The antibody Fv in this study covered a highly charged face of dynein light chain Tctex-type 1, made of two helical stretches and the loop between them. Predicted structures and calculated assessments of their interfaces lay behind every statement about binding here, and nothing was measured.

Target sequence: MDENLNSIVSEETTFPVDDVSKIIKSAVEEVIERNTYQHSKVKQWSDKIVEQVLNHLKDLNKSFKYITTCVIMQKNGAGFHTASSCFWDPATDGSCTVRWENKSMYCIISVFGLAI

Starting Fv: VH: DVQLQESGPSLVKPSQTLSLTCSVTGDSIDYKRWSWIRKFPGNRLEYMGYVIYGNITSYNPSLKSRISITRDTSKNQYYLDLNSVTTEDTATYYCANLARGYWGQGTLVTVSA VL: DIVLTQSPATLSVTPGNSVSLSCRASQSVYGFLHWYQQKSHESPRLLIKAADTLESGIPSRFSGSGSGTDFTLSINSVETEDFGMYFCQQSEKTNRTFGGGTKLEIK

Backbone model:
Amino acid sequence: MDENLNSIVSEETTFPVDDVSKIIKSAVEEVIERNTYQHSKVKQWSDKIVEQVLNHLKDLNKSFKYITTCVIMQKNGAGFHTASSCFWDPATDGSCTVRWENKSMYCIISVFGLAI
Amino acid sequence: DVQLQESGPSLVKPSQTLSLTCSVTGDSIDYKRWSWIRKFPGNRLEYMGYVIYGNITSYNPSLKSRISITRDTSKNQYYLDLNSVTTEDTATYYCANLARGYWGQGTLVTVSA
Amino acid sequence: DIVLTQSPATLSVTPGNSVSLSCRASQSVYGFLHWYQQKSHESPRLLIKAADTLESGIPSRFSGSGSGTDFTLSINSVETEDFGMYFCQQSEKTNRTFGGGTKLEIK
């Protein structure tokens, strides 16, 4: 019968990309929606975004450890590149990156999840 | 052009469940944070809680044994259920997206025998 | 819970004069403090977001300042349309809280 221990185990151990994406977008909206880049405030904003993302990831009740990064960058014409690579279990582990922007800044948030 | 509209009964008896609907037009409720706030007689505002996608919620600790906030993306609506009401739950109830400053017009709910 | 204390509770002002409203938090809310106006029979209206950011469509006579625990809403040259209730609200904690309000009235 495919009811389905494999299905249940697969869902619990599969990185929930869509859910994570929506958690990230919600946190960014709550913290920096309609703000203009201000150097004196970006530490508070990035700390709050990461805090909210992690709190809501906990509420997913999935068996994962999470790492969240947040970059806020002023739009000033400078180039920016970042890369990441992971040595992990590609069948269960995963990541999600949301690239958000407004007229004055970029906000780039990544969540990495490792199944326990 | 975004509108929030509360609907539900204006009178609820003590010990019953107060159930309200917020209908959202002009924007999708998708990932956004949707809140319920109430204003008591005497102009005191109380944050009740929020829901985001997937039934992830956060509730005011003073209400958490009685409150449920849910949503239906297909109807673009979210809901408040407040169980075991007393006359002290008489208030004007607002739905809101606080980050964007969107508020419904408010609906007065009176709890009386 | 973070308690927000607004003062004064009532402020009487002649139109044309300037006023300042105070909001004090029981612990730091950093810059996560917002100001709302509510007129009779209307829904609250966001005026100032993140302590000092004027919301789109709000007249420039409104301004906000402060961080941490002490915040001020200022209205330069009060107009008759400005009378009503003013609330501060913190978003530092997931359990948002509101101040008790300041009533701005004509005199």

On the target, the first stretch ran from Asp19 past the acidic Glu29 and Glu30 into the loop bearing Glu33 and Arg34. The second presented Lys41, Gln44, Trp45 and Lys48, then His56 and Leu60. Target residues carry no prefix, while H: and L: mark the antibody's heavy and light chains, numbered sequentially rather than by an antibody scheme. Each candidate was built on and compared with the baseline, the best design up to that point.

## Candidate 1: three loops

H:p.Arg33Ser + H:p.Ile52Asp + L:p.Ala50Leu altered CDR-H1, CDR-H2 and CDR-L2. H:Arg33 had formed a salt bridge with Glu30 and a hydrogen bond with Gln52, H:Ile52 had rested on His56, and the L:Ala50 backbone had hydrogen-bonded to Lys41.

The candidate ranked far lower. It could not be placed reliably on the target, leaving no contacts to interpret and no single mutation to blame.

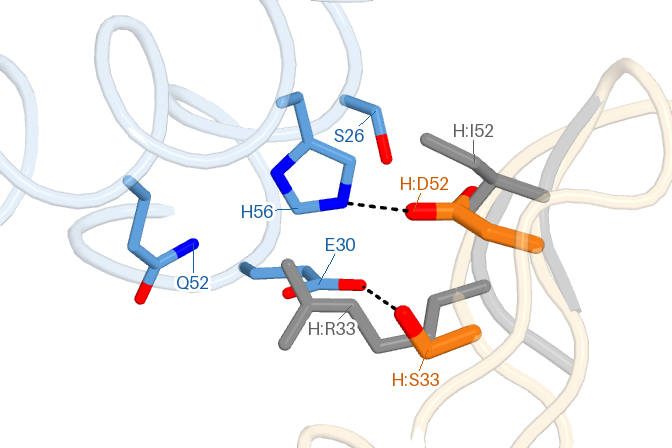
H:p.Arg33Ser + H:p.Ile52Asp near Glu30, Gln52 and His56, with old side chains gray, new ones orange and target residues blue. Dashes in these pictures mark polar contacts in a single prediction; the text counts only contacts that most of the models share.

## Candidate 2: two aromatic rings

H:p.Tyr31Met + L:p.Phe32Val removed a ring from each chain's first CDR. H:Tyr31 had lain against Lys22, Lys25 and Ser26, and L:Phe32 against Gln44, Trp45 and Lys48.

Together they were predicted to diminish binding sharply, and no dependable pose emerged. Losing broad packing surfaces on both helices may have been too much.

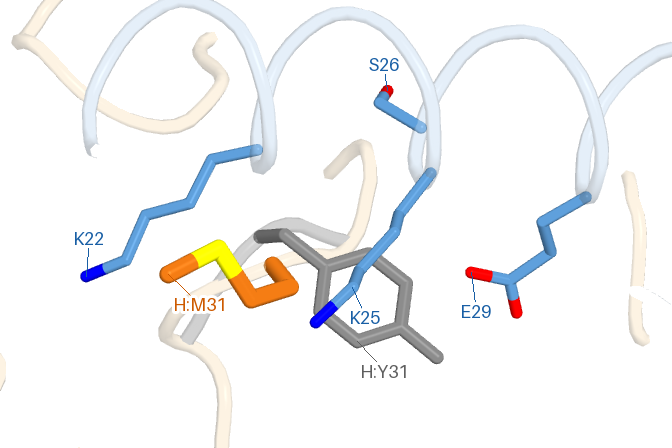
H:p.Tyr31Met overlaid on the baseline's pose, beside Lys22, Lys25, Ser26 and Glu29.

## Candidate 3: two charged partners

H:p.Arg33Lys + L:p.Glu92Pro changed the partner of Glu30 and Gln52 along with a CDR-L3 glutamate, which had held Lys48 through a salt bridge and a backbone hydrogen bond.

This pair fell far below the baseline, with its placement uncertain. Proline lacks both a charge and a backbone NH and could have distorted the loop, but the lysine's share was unknown.

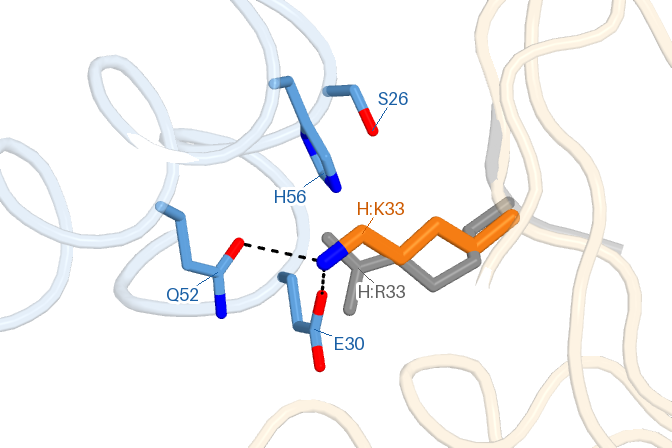
H:p.Arg33Lys with Ser26, Glu30, Gln52 and His56.

## Candidate 4: H:Arg33 alone

H:p.Arg33Met put an uncharged, flexible side chain where arginine had bonded to Glu30 and Gln52.

It was predicted to boost binding and became the baseline. Methionine gave up both polar bonds but still packed on Glu30. Burying a charge means stripping away water, and with L:Arg96 already paired to Glu30, a second arginine may not have repaid that cost.

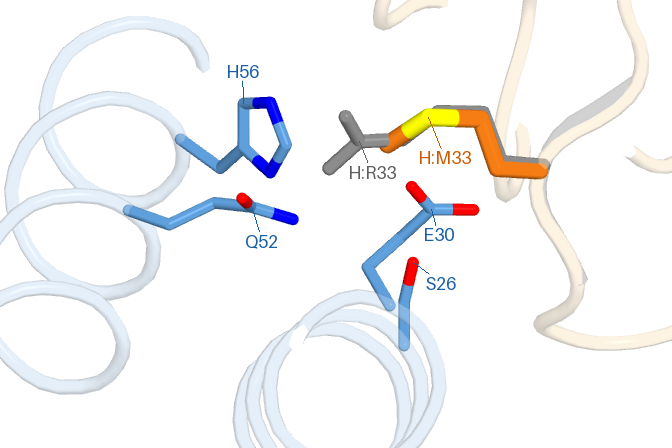
H:p.Arg33Met with Ser26, Glu30, Gln52 and His56.

## Candidate 5: CDR-L1 and CDR-L3

L:p.Phe32Leu + L:p.Arg96Glu replaced the ring on Gln44, Trp45 and Lys48 and reversed the charge that paired with Glu30.

The ranking dropped steeply. Leucine reached only Lys48, L:Glu96 sat close to the like-charged Glu30, and L:Glu92 lost its salt bridge. Repulsion and thinner packing probably outweighed small gains nearby.

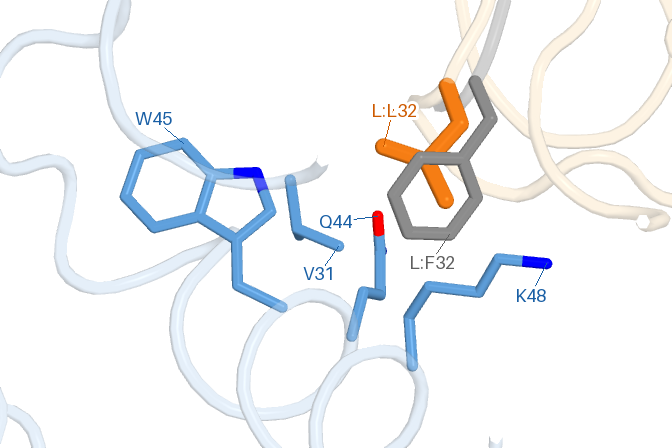
L:p.Phe32Leu amid Val31, Gln44, Trp45 and Lys48.

## Candidate 6: a CDR-L1 glycine

L:p.Gly31Asp added a side chain where only the backbone had hydrogen-bonded to Gln44.

Predicted binding was essentially unchanged, so glycine stayed. Aspartate kept that bond, formed a salt bridge with Lys41 and hydrogen-bonded to Trp45, while H:Tyr31 lost its bond to Ser26. New polar contacts may merely have offset the cost of shedding water.

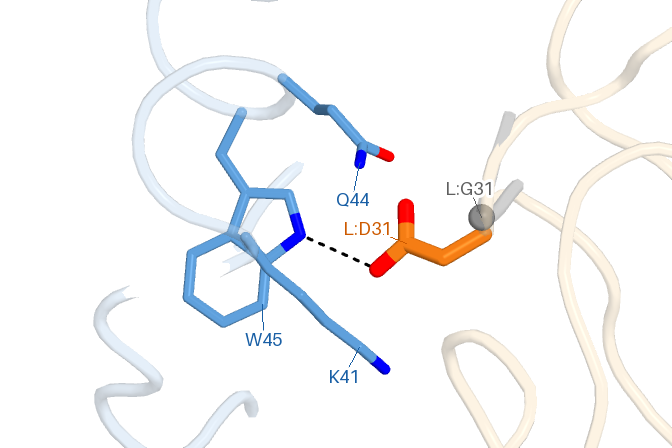
L:p.Gly31Asp beside Lys41, Gln44 and Trp45.

## Candidate 7: charge in CDR-L2

L:p.Asp52Lys reversed the charge of a residue that had formed a salt bridge with Lys41.

It ranked lower and was dropped. The lysine found no lasting partner, and the backbone bond from L:Ala50 to Lys41 disappeared too, suggesting that the acid had helped hold this loop against the target.

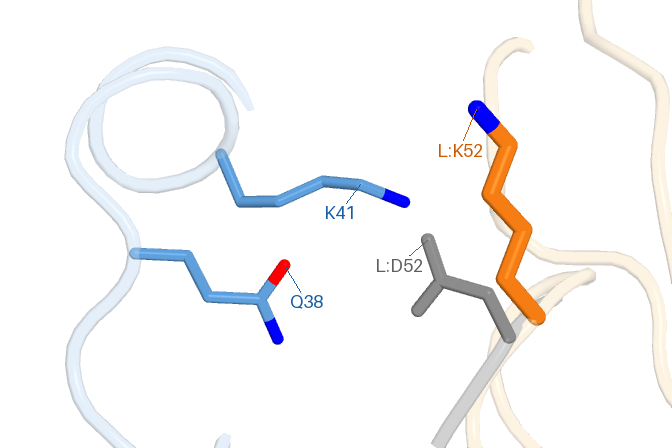
L:p.Asp52Lys near Gln38 and Lys41.

## Candidate 8: CDR-H2 and CDR-H3

In H:p.Ile56Leu + H:p.Gly101Lys, the original isoleucine had touched Ile23, His56 and Asp59, whereas the glycine had only grazed Arg34.

The combination was predicted to diminish binding. Leucine traded His56 for Leu60, and lysine brought a positive charge close to Arg34. Repulsion seemed the likelier cause, though the two were not separated.

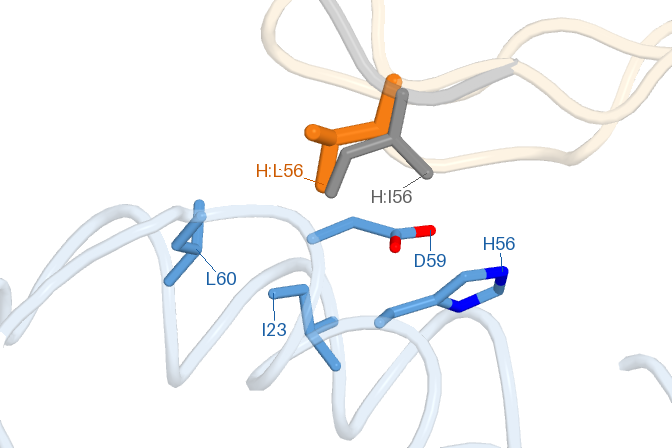
H:p.Ile56Leu among Ile23, His56, Asp59 and Leu60.

## Candidate 9: three heavy-chain sites

H:p.Ile52Thr + H:p.Ala99Asn + H:p.Arg100Tyr changed a contact with His56 and two CDR-H3 residues. H:Ala99 had nestled against Glu29 and Glu30, H:Arg100 had formed a salt bridge with Glu29, and both backbones had bonded to Arg34.

The trio ranked much lower. Threonine scarcely reached His56, asparagine hydrogen-bonded to the Glu29 backbone, and tyrosine hydrogen-bonded to Glu29 while leaning on Arg34. These neutral contacts apparently could not replace the lost charge pair and packing.

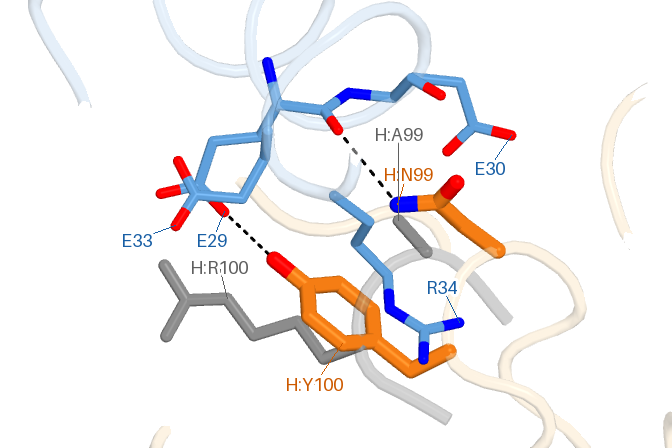
H:p.Ala99Asn + H:p.Arg100Tyr with Glu29, Glu30, Glu33 and Arg34.

## Candidate 10: the interface margins

H:p.Lys32Arg + H:p.Gly54Lys + L:p.Tyr30Leu involved lightly engaged positions. H:Lys32 had brushed Glu29, H:Gly54 had made no stable contact, and L:Tyr30 had skimmed Gln44.

This candidate ranked higher, and all three mutations were carried forward. H:Arg32 packed on Glu29 and formed a salt bridge with it, H:Lys54 paired with Asp19, and L:Leu30 settled on Gln44. Each plausibly helped by engaging an underused neighbor, but none could be credited individually.

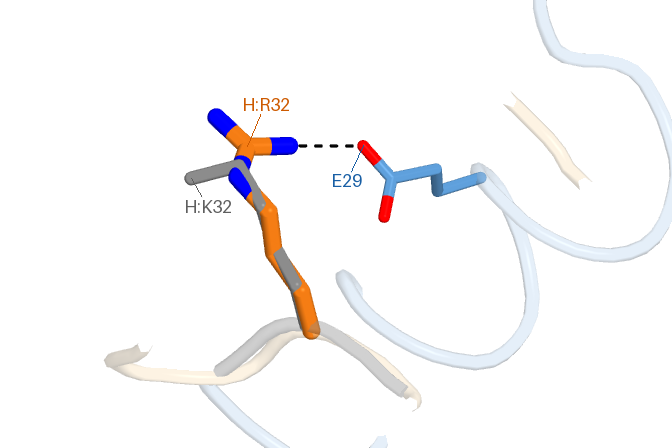
H:p.Lys32Arg next to Glu29.

## Candidate 11: the second CDR of each chain

H:p.Tyr53Val + L:p.Glu55Leu made two positions aliphatic. The tyrosine had packed on Asp19 and Lys22 and hydrogen-bonded to the former, and the glutamate had formed a salt bridge with Arg34.

The pair was predicted to boost binding and formed the new baseline. Valine kept Lys22, leucine lay against Arg34, and H:Lys54 and H:Ile56 gained packing on Asp19 and Leu60, respectively. The smaller valine may have let CDR-H2 sit closer, while leucine could exploit the hydrocarbon stem of Arg34.

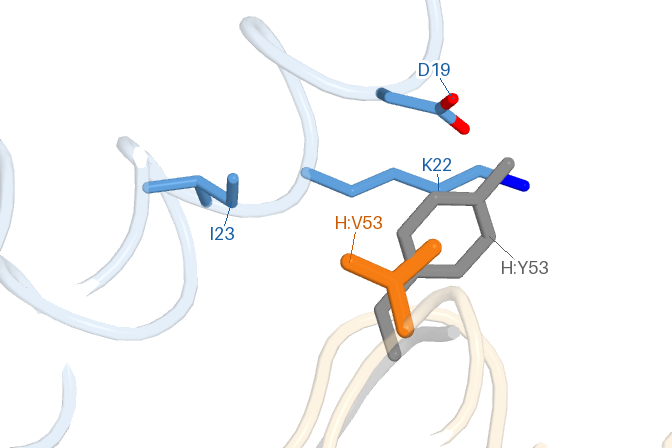
H:p.Tyr53Val with Asp19, Lys22 and Ile23.

## Candidate 12: a basic residue in CDR-H3

H:p.Arg100Lys kept the charge at a position that by then bridged both Glu29 and Glu33.

The ranking held level, and arginine was retained. Lysine preserved the Glu33 salt bridge and the backbone bond to Arg34 but let go of Glu29. That acid, already paired with H:Arg32, gained a hydrogen bond from H:Tyr31, which perhaps compensated.

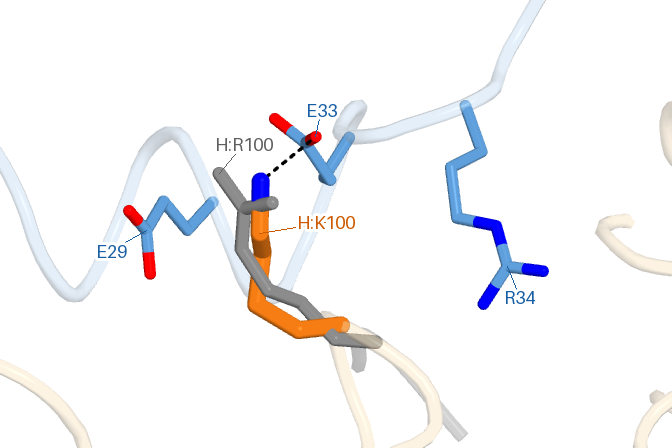
H:p.Arg100Lys beside Glu29, Glu33 and Arg34.

## Candidate 13: CDR-H2 and CDR-L1

H:p.Ile52Tyr + H:p.Lys54Met + L:p.Phe32Leu enlarged the residue on His56, neutralized the lysine touching Asp19 and Leu60, and removed the ring on Gln44, Trp45 and Lys48.

A large loss of binding was predicted, and no trustworthy pose was found. Crowding at His56, the missing charge and reduced light-chain packing were all possible causes.

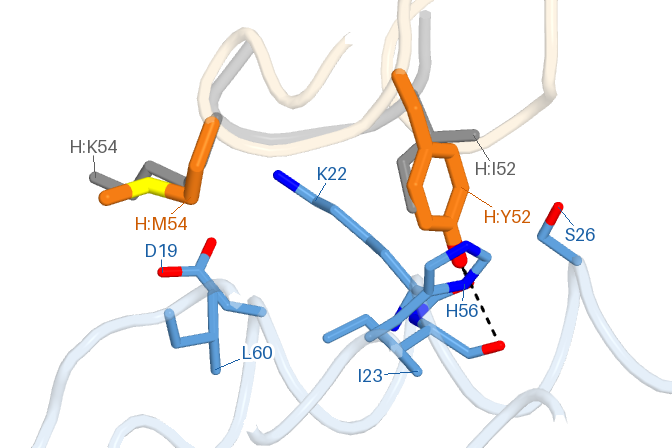
H:p.Ile52Tyr + H:p.Lys54Met near Asp19, Lys22, Ile23, His56 and Leu60.

## Candidate 14: L:Gly31 in a new background

L:p.Gly31Asp returned on the updated baseline, where glycine still bonded to Gln44 through its backbone.

It ranked about the same and was not kept. Aspartate again paired with Lys41 and hydrogen-bonded to Gln44 and Trp45. Lys41 already had L:Asp52 as a partner, so another acid may have added little.

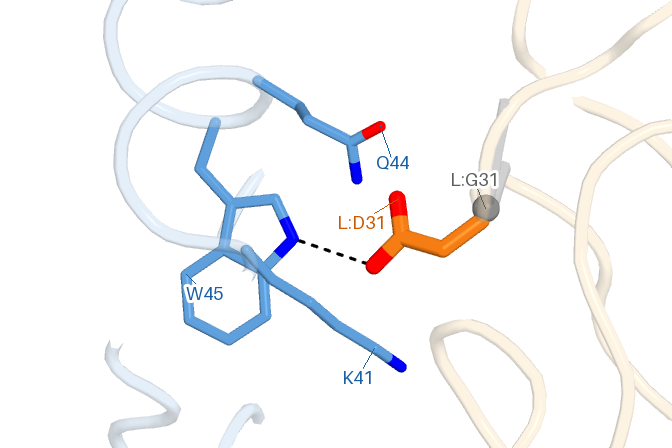
L:p.Gly31Asp with Lys41, Gln44 and Trp45.

## Candidate 15: a CDR-H1 tyrosine

H:p.Tyr31Pro substituted a compact, rigid residue for the aromatic one resting on Lys22 and Lys25.

Predicted binding barely moved, and tyrosine remained. Proline touched both lysines, implying that in this background a modest nonpolar surface was enough.

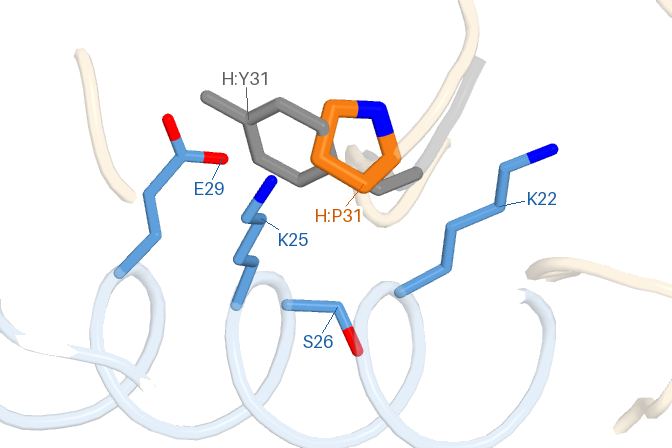
H:p.Tyr31Pro near Lys22, Lys25, Ser26 and Glu29.

## Candidate 16: moving a positive charge

H:p.Arg32Ile + L:p.Leu55Arg removed the arginine paired with Glu29 and introduced one where leucine had packed on Arg34.

The candidate ranked lower and was set aside. Isoleucine hardly met Glu29, L:Arg55 faced the like-charged Arg34, and H:Arg100 lost its salt bridge to Glu33. Both mutations probably worsened the charge match.

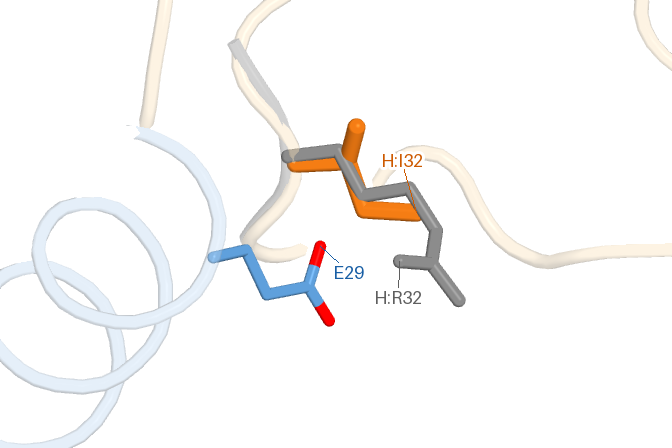
H:p.Arg32Ile next to Glu29.

## The resulting design

Candidate 11 was the best overall, ranking far higher than the starting Fv with a confidently predicted interface. It carried H:p.Lys32Arg + H:p.Arg33Met + H:p.Tyr53Val + H:p.Gly54Lys + L:p.Tyr30Leu + L:p.Glu55Leu.

Final Fv: VH: DVQLQESGPSLVKPSQTLSLTCSVTGDSIDYRMWSWIRKFPGNRLEYMGYVIVKNITSYNPSLKSRISITRDTSKNQYYLDLNSVTTEDTATYYCANLARGYWGQGTLVTVSA VL: DIVLTQSPATLSVTPGNSVSLSCRASQSVLGFLHWYQQKSHESPRLLIKAADTLLSGIPSRFSGSGSGTDFTLSINSVETEDFGMYFCQQSEKTNRTFGGGTKLEIK

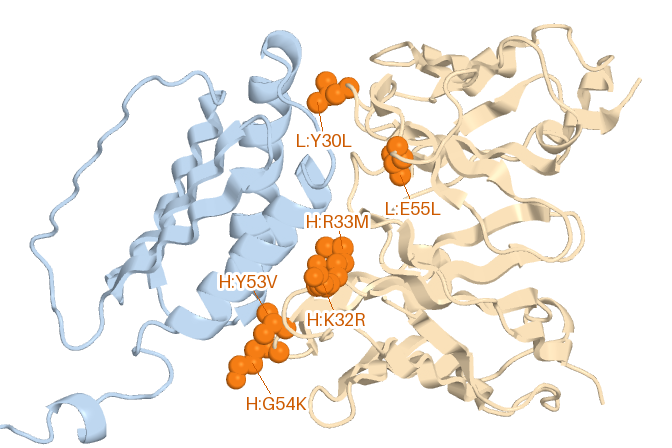
The whole final complex, with the target pale blue, the antibody pale orange and side chains that differ from the start as orange spheres.

The predictions favored positive side chains facing the target's acids: H:Arg32 at Glu29, H:Lys54 at Asp19, L:Arg96 at Glu30, and arginine or lysine at H:100 by Glu33. They favored acids facing its lysines, with the clearest evidence for L:Asp52 at Lys41, while H:Asp30 at Lys22 and L:Glu92 at Lys48 persisted throughout the baselines.

Among these charge pairs, the preference was for nonpolar packing: methionine at H:33, the only gain traced to a single mutation, and, as parts of combinations, valine at H:53 and leucine at L:30 and L:55. L:Phe32 on Trp45 and H:Ile52 on His56 looked worth preserving, since every candidate replacing either ranked far lower, although always with other mutations present. H:31 accepted proline as well as tyrosine, and L:31 accepted aspartate without benefit.

The predictions argued against positive charges near Arg34 or Lys41, an acid beside Glu30, and the assumption that one more salt bridge would always strengthen binding.